Editing a minibinder against stress response regulator protein 1

The target is the response regulatory domain of stress response regulator protein 1 from Clavispora lusitaniae.

Target sequence: SFLLVDDNEINLRIFRRMLLKLFPNASVRTVQESASVEISHRTLSHYHLIFLDIEMPIVTGTEIASKVRSSRELDQVGLIAVTTKYLCADLELYEKLGFDFTFRKPVEYPTNYILQKIEQ

Starting binder sequence: SEKAKKVIKAARKFLKGKISRKEARKIIKEVFPDDPIAYFNAQFAFLMVAAKLMQHAEKEGPDVYNSDKHLPEYMSVYEQGMAIAAAMNGNN

Predicted starting complex, target first:
Amino acid sequence: SFLLVDDNEINLRIFRRMLLKLFPNASVRTVQESASVEISHRTLSHYHLIFLDIEMPIVTGTEIASKVRSSRELDQVGLIAVTTKYLCADLELYEKLGFDFTFRKPVEYPTNYILQKIEQ
Amino acid sequence: SEKAKKVIKAARKFLKGKISRKEARKIIKEVFPDDPIAYFNAQFAFLMVAAKLMQHAEKEGPDVYNSDKHLPEYMSVYEQGMAIAAAMNGNN
């Protein structure tokens, strides 16, 4: 089960397609409003991996990351940051905040390009 | 590939609680000691393999972490994860 949190519908579509290619029978939940994300052990424990757009209100993204990394029950939940801020200092910050990986936000032609690379 | 099997082994150990998140990251770095791009991409591949392992454990129980029943699938997910990370981040 996967959670995608991003206010940009295009990003949600790209990551959803990527995940369903790798996990055809997976449950992929998308949320466009970060305030709609319930921050609780019970809710978050359902997800294997959470993609967070950290250019939403940064407080919401850091609250989710902090909750996950402060809980032993959620230690196996993966956290992926999605952001346009992709300098070395930014990546170091996201790692300190508990993110396992960071994607640069997709540009205009990401879906076909990404799918083509996967098939190679 | 031998490197893929090492990353998969790290994911199995992590999910069994035998190694920490930091220890898993260190193992992955040691798999790619002279290739920082591959190391970076393998961090994503690790997450994808871990997600696939957890998916099977939900259906089959945690003993599946010790089984080679789904090893070809883990190898495929690893390779796709490496390719996706390279494509989306411009081979950073």

Nothing here is measured experimentally; all structures and binding effects are computational predictions.

Following R21E/I84E, the complex shows greatly impaired predicted binding. In the starting binder, R21 on helix 2 forms a salt bridge with target D100, and I84 on helix 5 lies against target M18, L22 and I118. The variant cannot be placed reliably on the target, so its contacts are unknown. One carboxylate would presumably face another acid and the other a hydrophobic patch, but their effects cannot be separated. The starting design remains the incumbent.

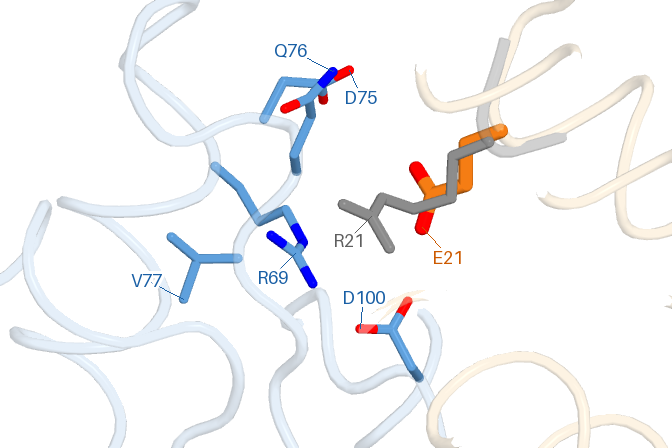
R21E is laid onto the earlier design's pose, with the old side chain gray, the new one orange, and target R69, D75, Q76, V77 and D100 blue. The close-ups each come from a single predicted structure, whose polar contacts are dashed; some don't hold up in repeat predictions, and the text doesn't count them.

Carrying L47D, the binder is about level with the incumbent in predicted binding. Binder L47, on helix 3, touches target L49, I80 and D100. Aspartate loses target I80 and brings a like charge near target D100, which looks unfavorable. Binder R21, however, gains backbone hydrogen bonds with target D75 and Q76, possibly offsetting the cost. The edit is not kept.

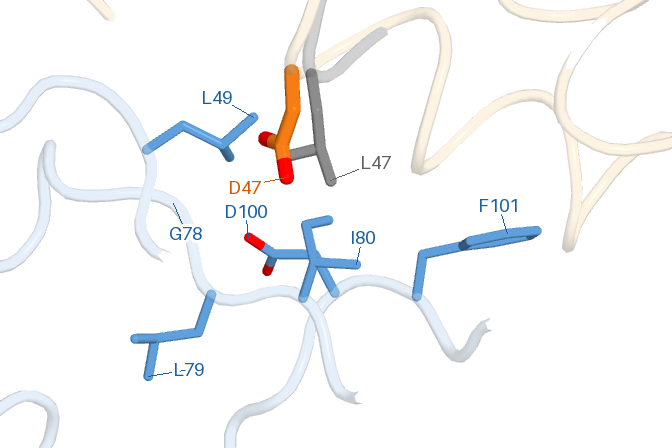
L47D is shown with target L49, I80 and D100.

The modelled interface after A50M is plausibly more stable. Binder A50, on helix 3, has no steady partner, whereas methionine reaches far enough to graze target H48, Q76 and G78. The longer, flexible side chain may fill spare space, although such light contacts explain the gain only weakly. This variant becomes the incumbent.

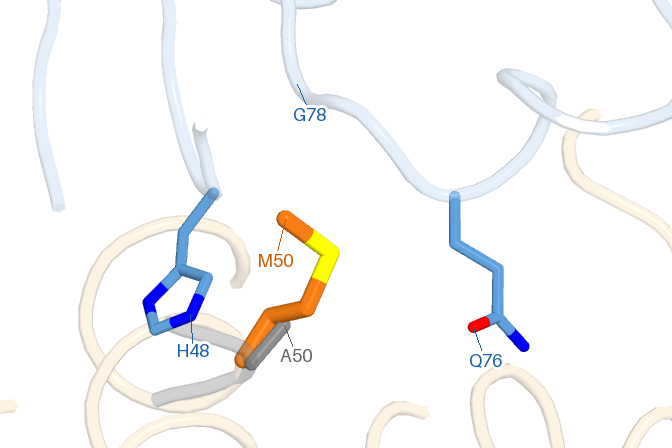
A50M is shown with target H48, Q76 and G78.

For R21N, the predicted consequence is that binding worsens sharply. Binder R21 forms a salt bridge with target D100, donates a hydrogen bond to the backbone of target D75, and rests against target R69 despite their like charges. Asparagine offers only a hydrogen bond to target D100. Because this edit stands alone, it suggests that the site needs arginine's reach, its positive charge, or both. R21 stays.

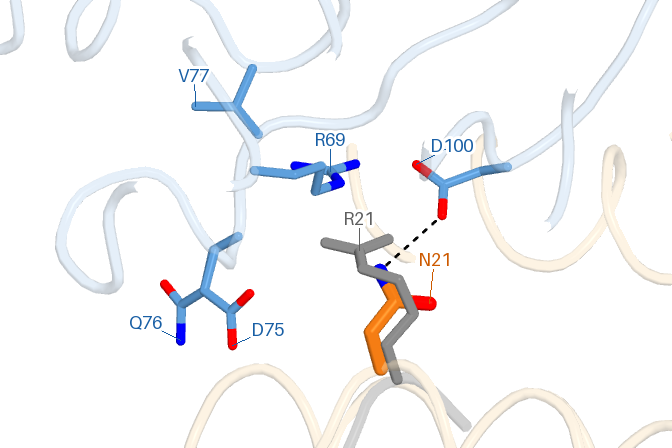
R21N is shown with target R69, D75 and D100.

Computed affinity following Q80N turns out essentially unchanged. On binder helix 5, both glutamine and asparagine lie against target L22 and I118. The shorter amide apparently serves about as well as the longer one, and the incumbent keeps Q80.

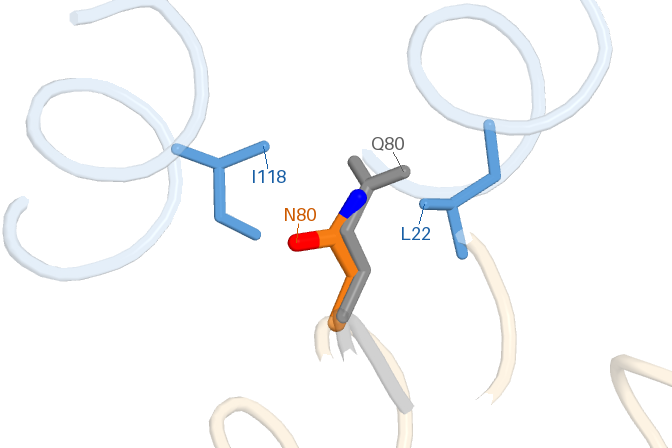
Q80N is shown with target L22 and I118.

Following L15T/A51N, the complex shows impaired predicted binding. On binder helix 1, T15 preserves the backbone hydrogen bond to target Q76 but loses leucine's packing there. On helix 3, A51 fits against target F2 and F23, while N51 retains only the latter. A polar amide may suit this aromatic patch poorly, though the lost leucine could matter too. Neither edit is kept.

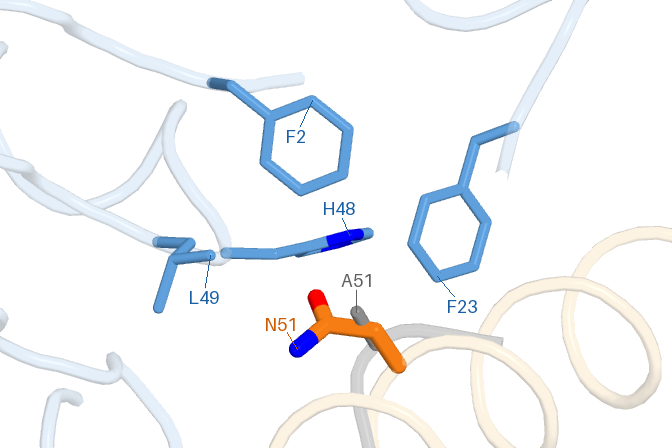
A51N is shown with target F2, F23, H48 and L49.

Carrying F40R/Q43R, the binder is predicted to bind better than the incumbent. Both positions lie on helix 3. Binder R40 lies against target F101, as the phenylalanine did. Binder Q43 only brushes target D100 and F101, whereas R43 forms a hydrogen bond to the backbone of target D100. Arginine combines a long aliphatic stem with a charged hydrogen-bond donor, which may suit this aromatic and acidic stretch. Neither edit can be credited alone, and both join A50M in the new incumbent.

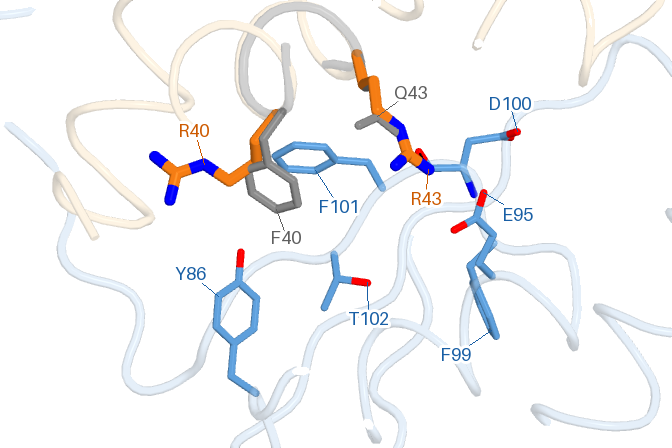
F40R/Q43R is shown with target Y86, E95, D100 and F101.

The modelled interface after F14Y/L47V is plausibly less stable. On binder helix 1, Y14 keeps phenylalanine's contact with target Q76 and adds hydrogen bonds to target D75. Binder V47 no longer reaches target I80. That contact also disappears with L47D at no evident cost, so the contacts do not clearly explain the decline. The added hydrogen bonds are not enough to carry the pair, and the incumbent stands.

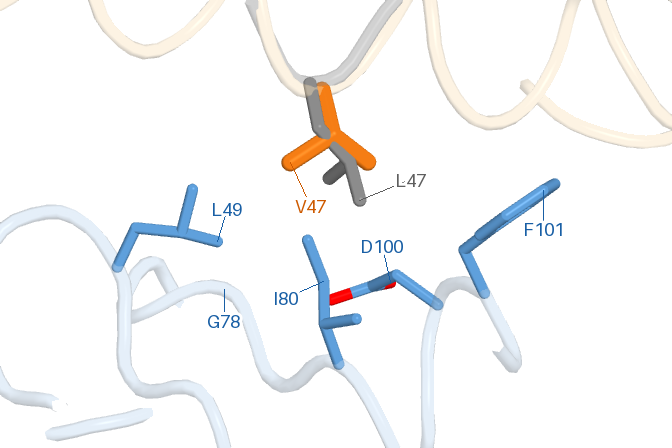
L47V is shown with target L49, I80 and D100.

For L47R/K52E, the prediction is that binding worsens. Binder R47 trades leucine's contact with target I80 for a salt bridge with target D100 and hydrogen bonds to the backbone of target D75 and Q76, close to the positive target R69. Meanwhile binder R21 loses its own bond to target D75, suggesting that the arginines compete. Farther along helix 3, E52 still touches target F23 but lacks lysine's hydrogen bond to the backbone of target L22. Either edit could be responsible, and both are dropped.

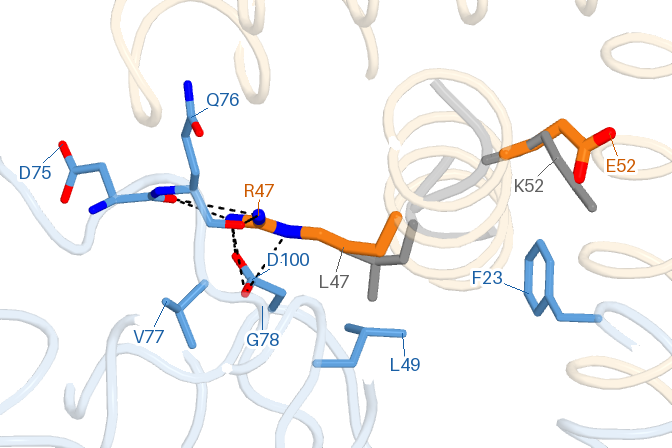
L47R/K52E is shown with target F23, L49, D75, Q76 and D100.

Computed affinity following F44M/A87V turns out lower. Binder F44, on helix 3, sits among target M18, I80, F101 and F103, and methionine there loses target M18. On helix 5, position 87 exchanges target P110 for I114 and K117. A flexible chain may fill the hydrophobic site less fully than a phenyl ring, but the valine's share is unresolved. The incumbent is retained.

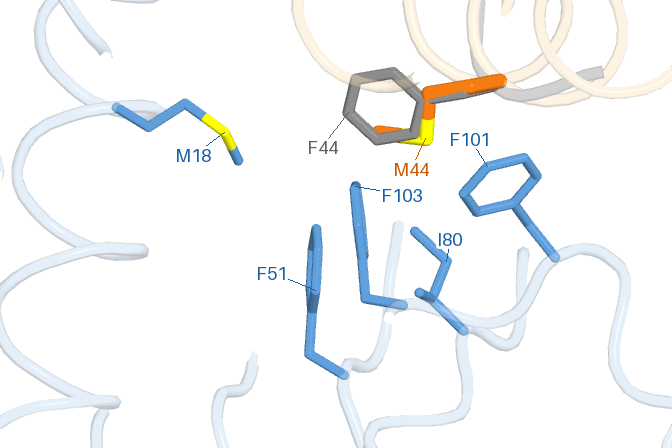
F44M is shown with target M18, I80, F101 and F103.

Following R25Y/M50Y, the complex shows weaker predicted binding. On binder helix 2, R25 forms a salt bridge with target E95, while Y25 instead hydrogen-bonds to target D100. Binder Y50 replaces methionine's light contacts with firmer packing against target Q76 and a hydrogen bond to its backbone, but binder L15 loses its packing there. The missing charge pair or crowding around target Q76 may outweigh the new bonds. The variant is set aside.

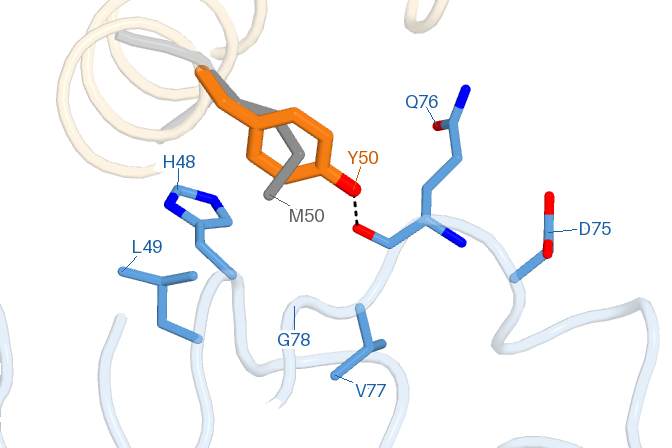
M50Y is shown with target H48, L49, Q76 and G78.

Carrying R40F/A83Q, the binder falls below the incumbent in predicted binding. Restoring binder F40 preserves the contact with target F101. On helix 5, A83 rests against target I118, whereas Q83 only skims target K117, and binder Q80 also loses target I118. Glutamine may be too large or polar for this close approach. Since the reversion is paired with another edit, it does not establish the value of R40. Neither edit is kept.

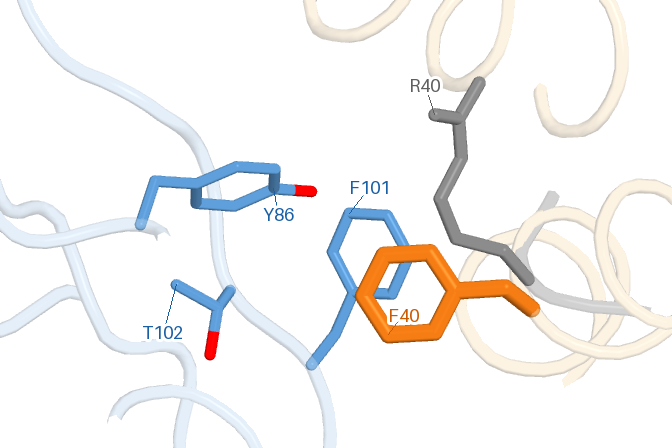
R40F is shown with target Y86, F101 and T102.

The modelled interface after E58D/E79H is plausibly about as stable as before. On binder helix 3, D58 maintains glutamate's hydrogen bond to target H48. On helix 5, E79 has only a glancing contact with target I118, and H79 has no steady partner. Preserving the polar bond while changing a marginal position seems to cost little. The incumbent stays.

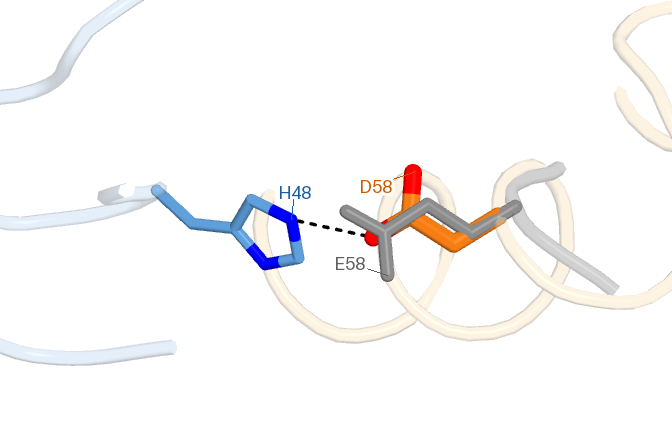
E58D is shown with target H48.

For R40V/A85F, predicted binding worsens greatly. Binder V40 still touches target F101. On helix 5, F85 presses against target F101 and F103, which alanine only just reaches, while binder F44 loses target I80 and binder K52 loses its bond to the backbone of target L22. The new ring may disturb the seating of helix 3, and removing the charge at position 40 may also hurt. Both edits are discarded.

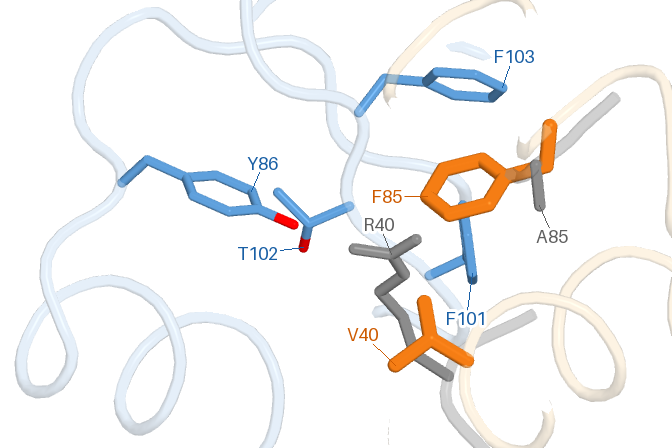
R40V/A85F is shown with target Y86, F101, T102 and F103.

Computed affinity following I84M/A87F turns out higher. On binder helix 5, M84 keeps isoleucine's contact with target M18 and exchanges target L22 for P110. Where binder A87 touches only target P110, F87 spreads across target E108, Y109, P110 and I114. Binder M88 also gains target M18. Broader burial of this loop and the neighboring helix plausibly explains the gain, although neither edit is tested alone. Both are carried into the new incumbent.

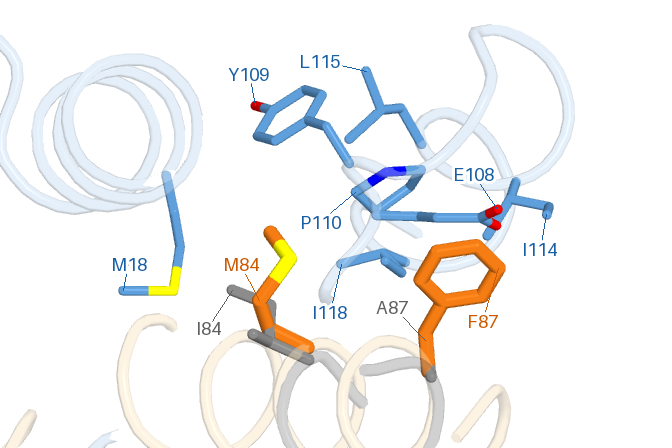
I84M/A87F is shown with target M18, E108, Y109, P110 and I114.

Following L47R/N92Q, the complex shows impaired predicted binding. Binder R47 again leaves target I80 and pairs with target D100 near target R69. Again binder R21 and L15 lose their hydrogen bonds to target D75 and Q76, respectively, which supports the idea of competition. At the binder's C terminus, N92 hydrogen-bonds with target R104 and the backbone of target P106, while Q92 merely brushes target Y109, another possible cost. The incumbent stands.

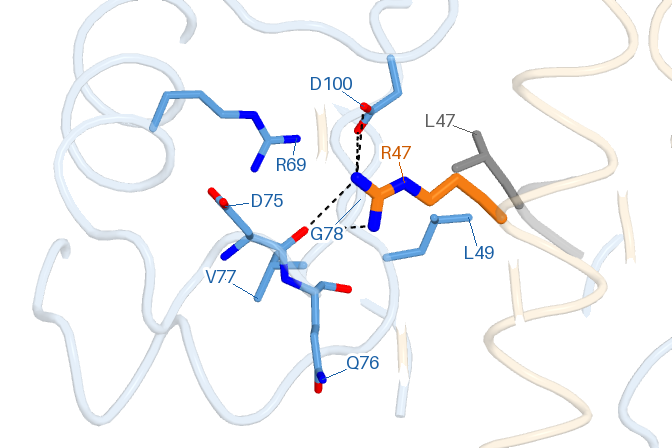
L47R is shown with target L49, R69, D75, Q76 and D100.

Carrying M54R, the binder is predicted to bind far worse than the incumbent. Binder M54, on helix 3, lies against target H48. Arginine keeps that contact and adds hydrogen bonds to the backbone of target Y47 and Q76. Along the same helix, however, binder F44 loses target M18, L47 loses target L49, and A51 loses target F23. Accommodating the arginine seems to shift the helix's hydrophobic face, at a cost the new bonds do not repay. M54 stays.

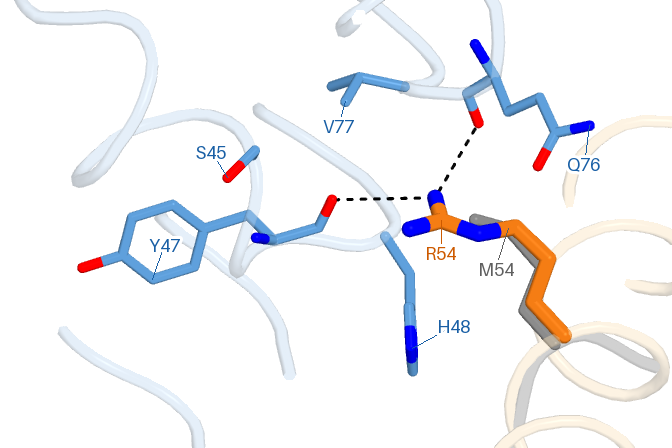
M54R is shown with target Y47, H48 and Q76.

The best design overall carries F40R/Q43R/A50M/I84M/A87F. It is predicted to bind far better than the starting design, and its interface is modelled with confidence.

Final binder sequence: SEKAKKVIKAARKFLKGKISRKEARKIIKEVFPDDPIAYRNARFAFLMVMAKLMQHAEKEGPDVYNSDKHLPEYMSVYEQGMAMAAFMNGNN

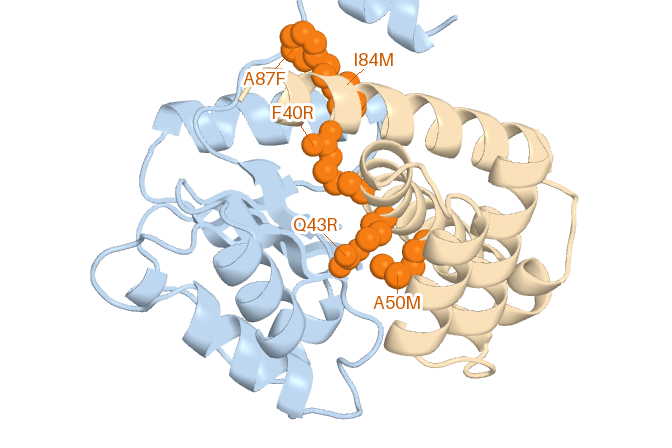
The final complex is shown with the target pale blue, the binder pale orange, and the side chains of F40R/Q43R/A50M/I84M/A87F as orange spheres.

The predictions favor a binder that covers the target's hydrophobic surface with helices 3 and 5. On helix 3, binder F44, L47, M48 and A51 meet target F2, M18, L22, F23, L49, I80, F101 and F103. Single edits support methionine over alanine at binder position 50 and over arginine at 54. Paired edits suggest, less firmly, an aromatic ring at 44, small side chains at 51, 83 and 85, and methionine at 84 together with phenylalanine at 87, facing the target loop around P110.

Beside that surface, the predictions favor long, positive side chains directed toward target E95 and D100. Binder R21 has the clearest support, while R25 and the R40/R43 pair are supported only by combined edits. Shorter side chains of the same chemistry appear tolerated at binder positions 58 and 80, as does aspartate at 47, without any gain.

The predictions argue against replacing binder R21 with a short neutral or an acidic residue, and against arginine at 54. Arginine at 47 and a bulky ring at 85 also appear only in variants that fare worse. New hydrogen bonds often come with a poorer prediction when established contacts are displaced, so the favored additions are those that leave the R21 interactions and the packing of helix 3 intact.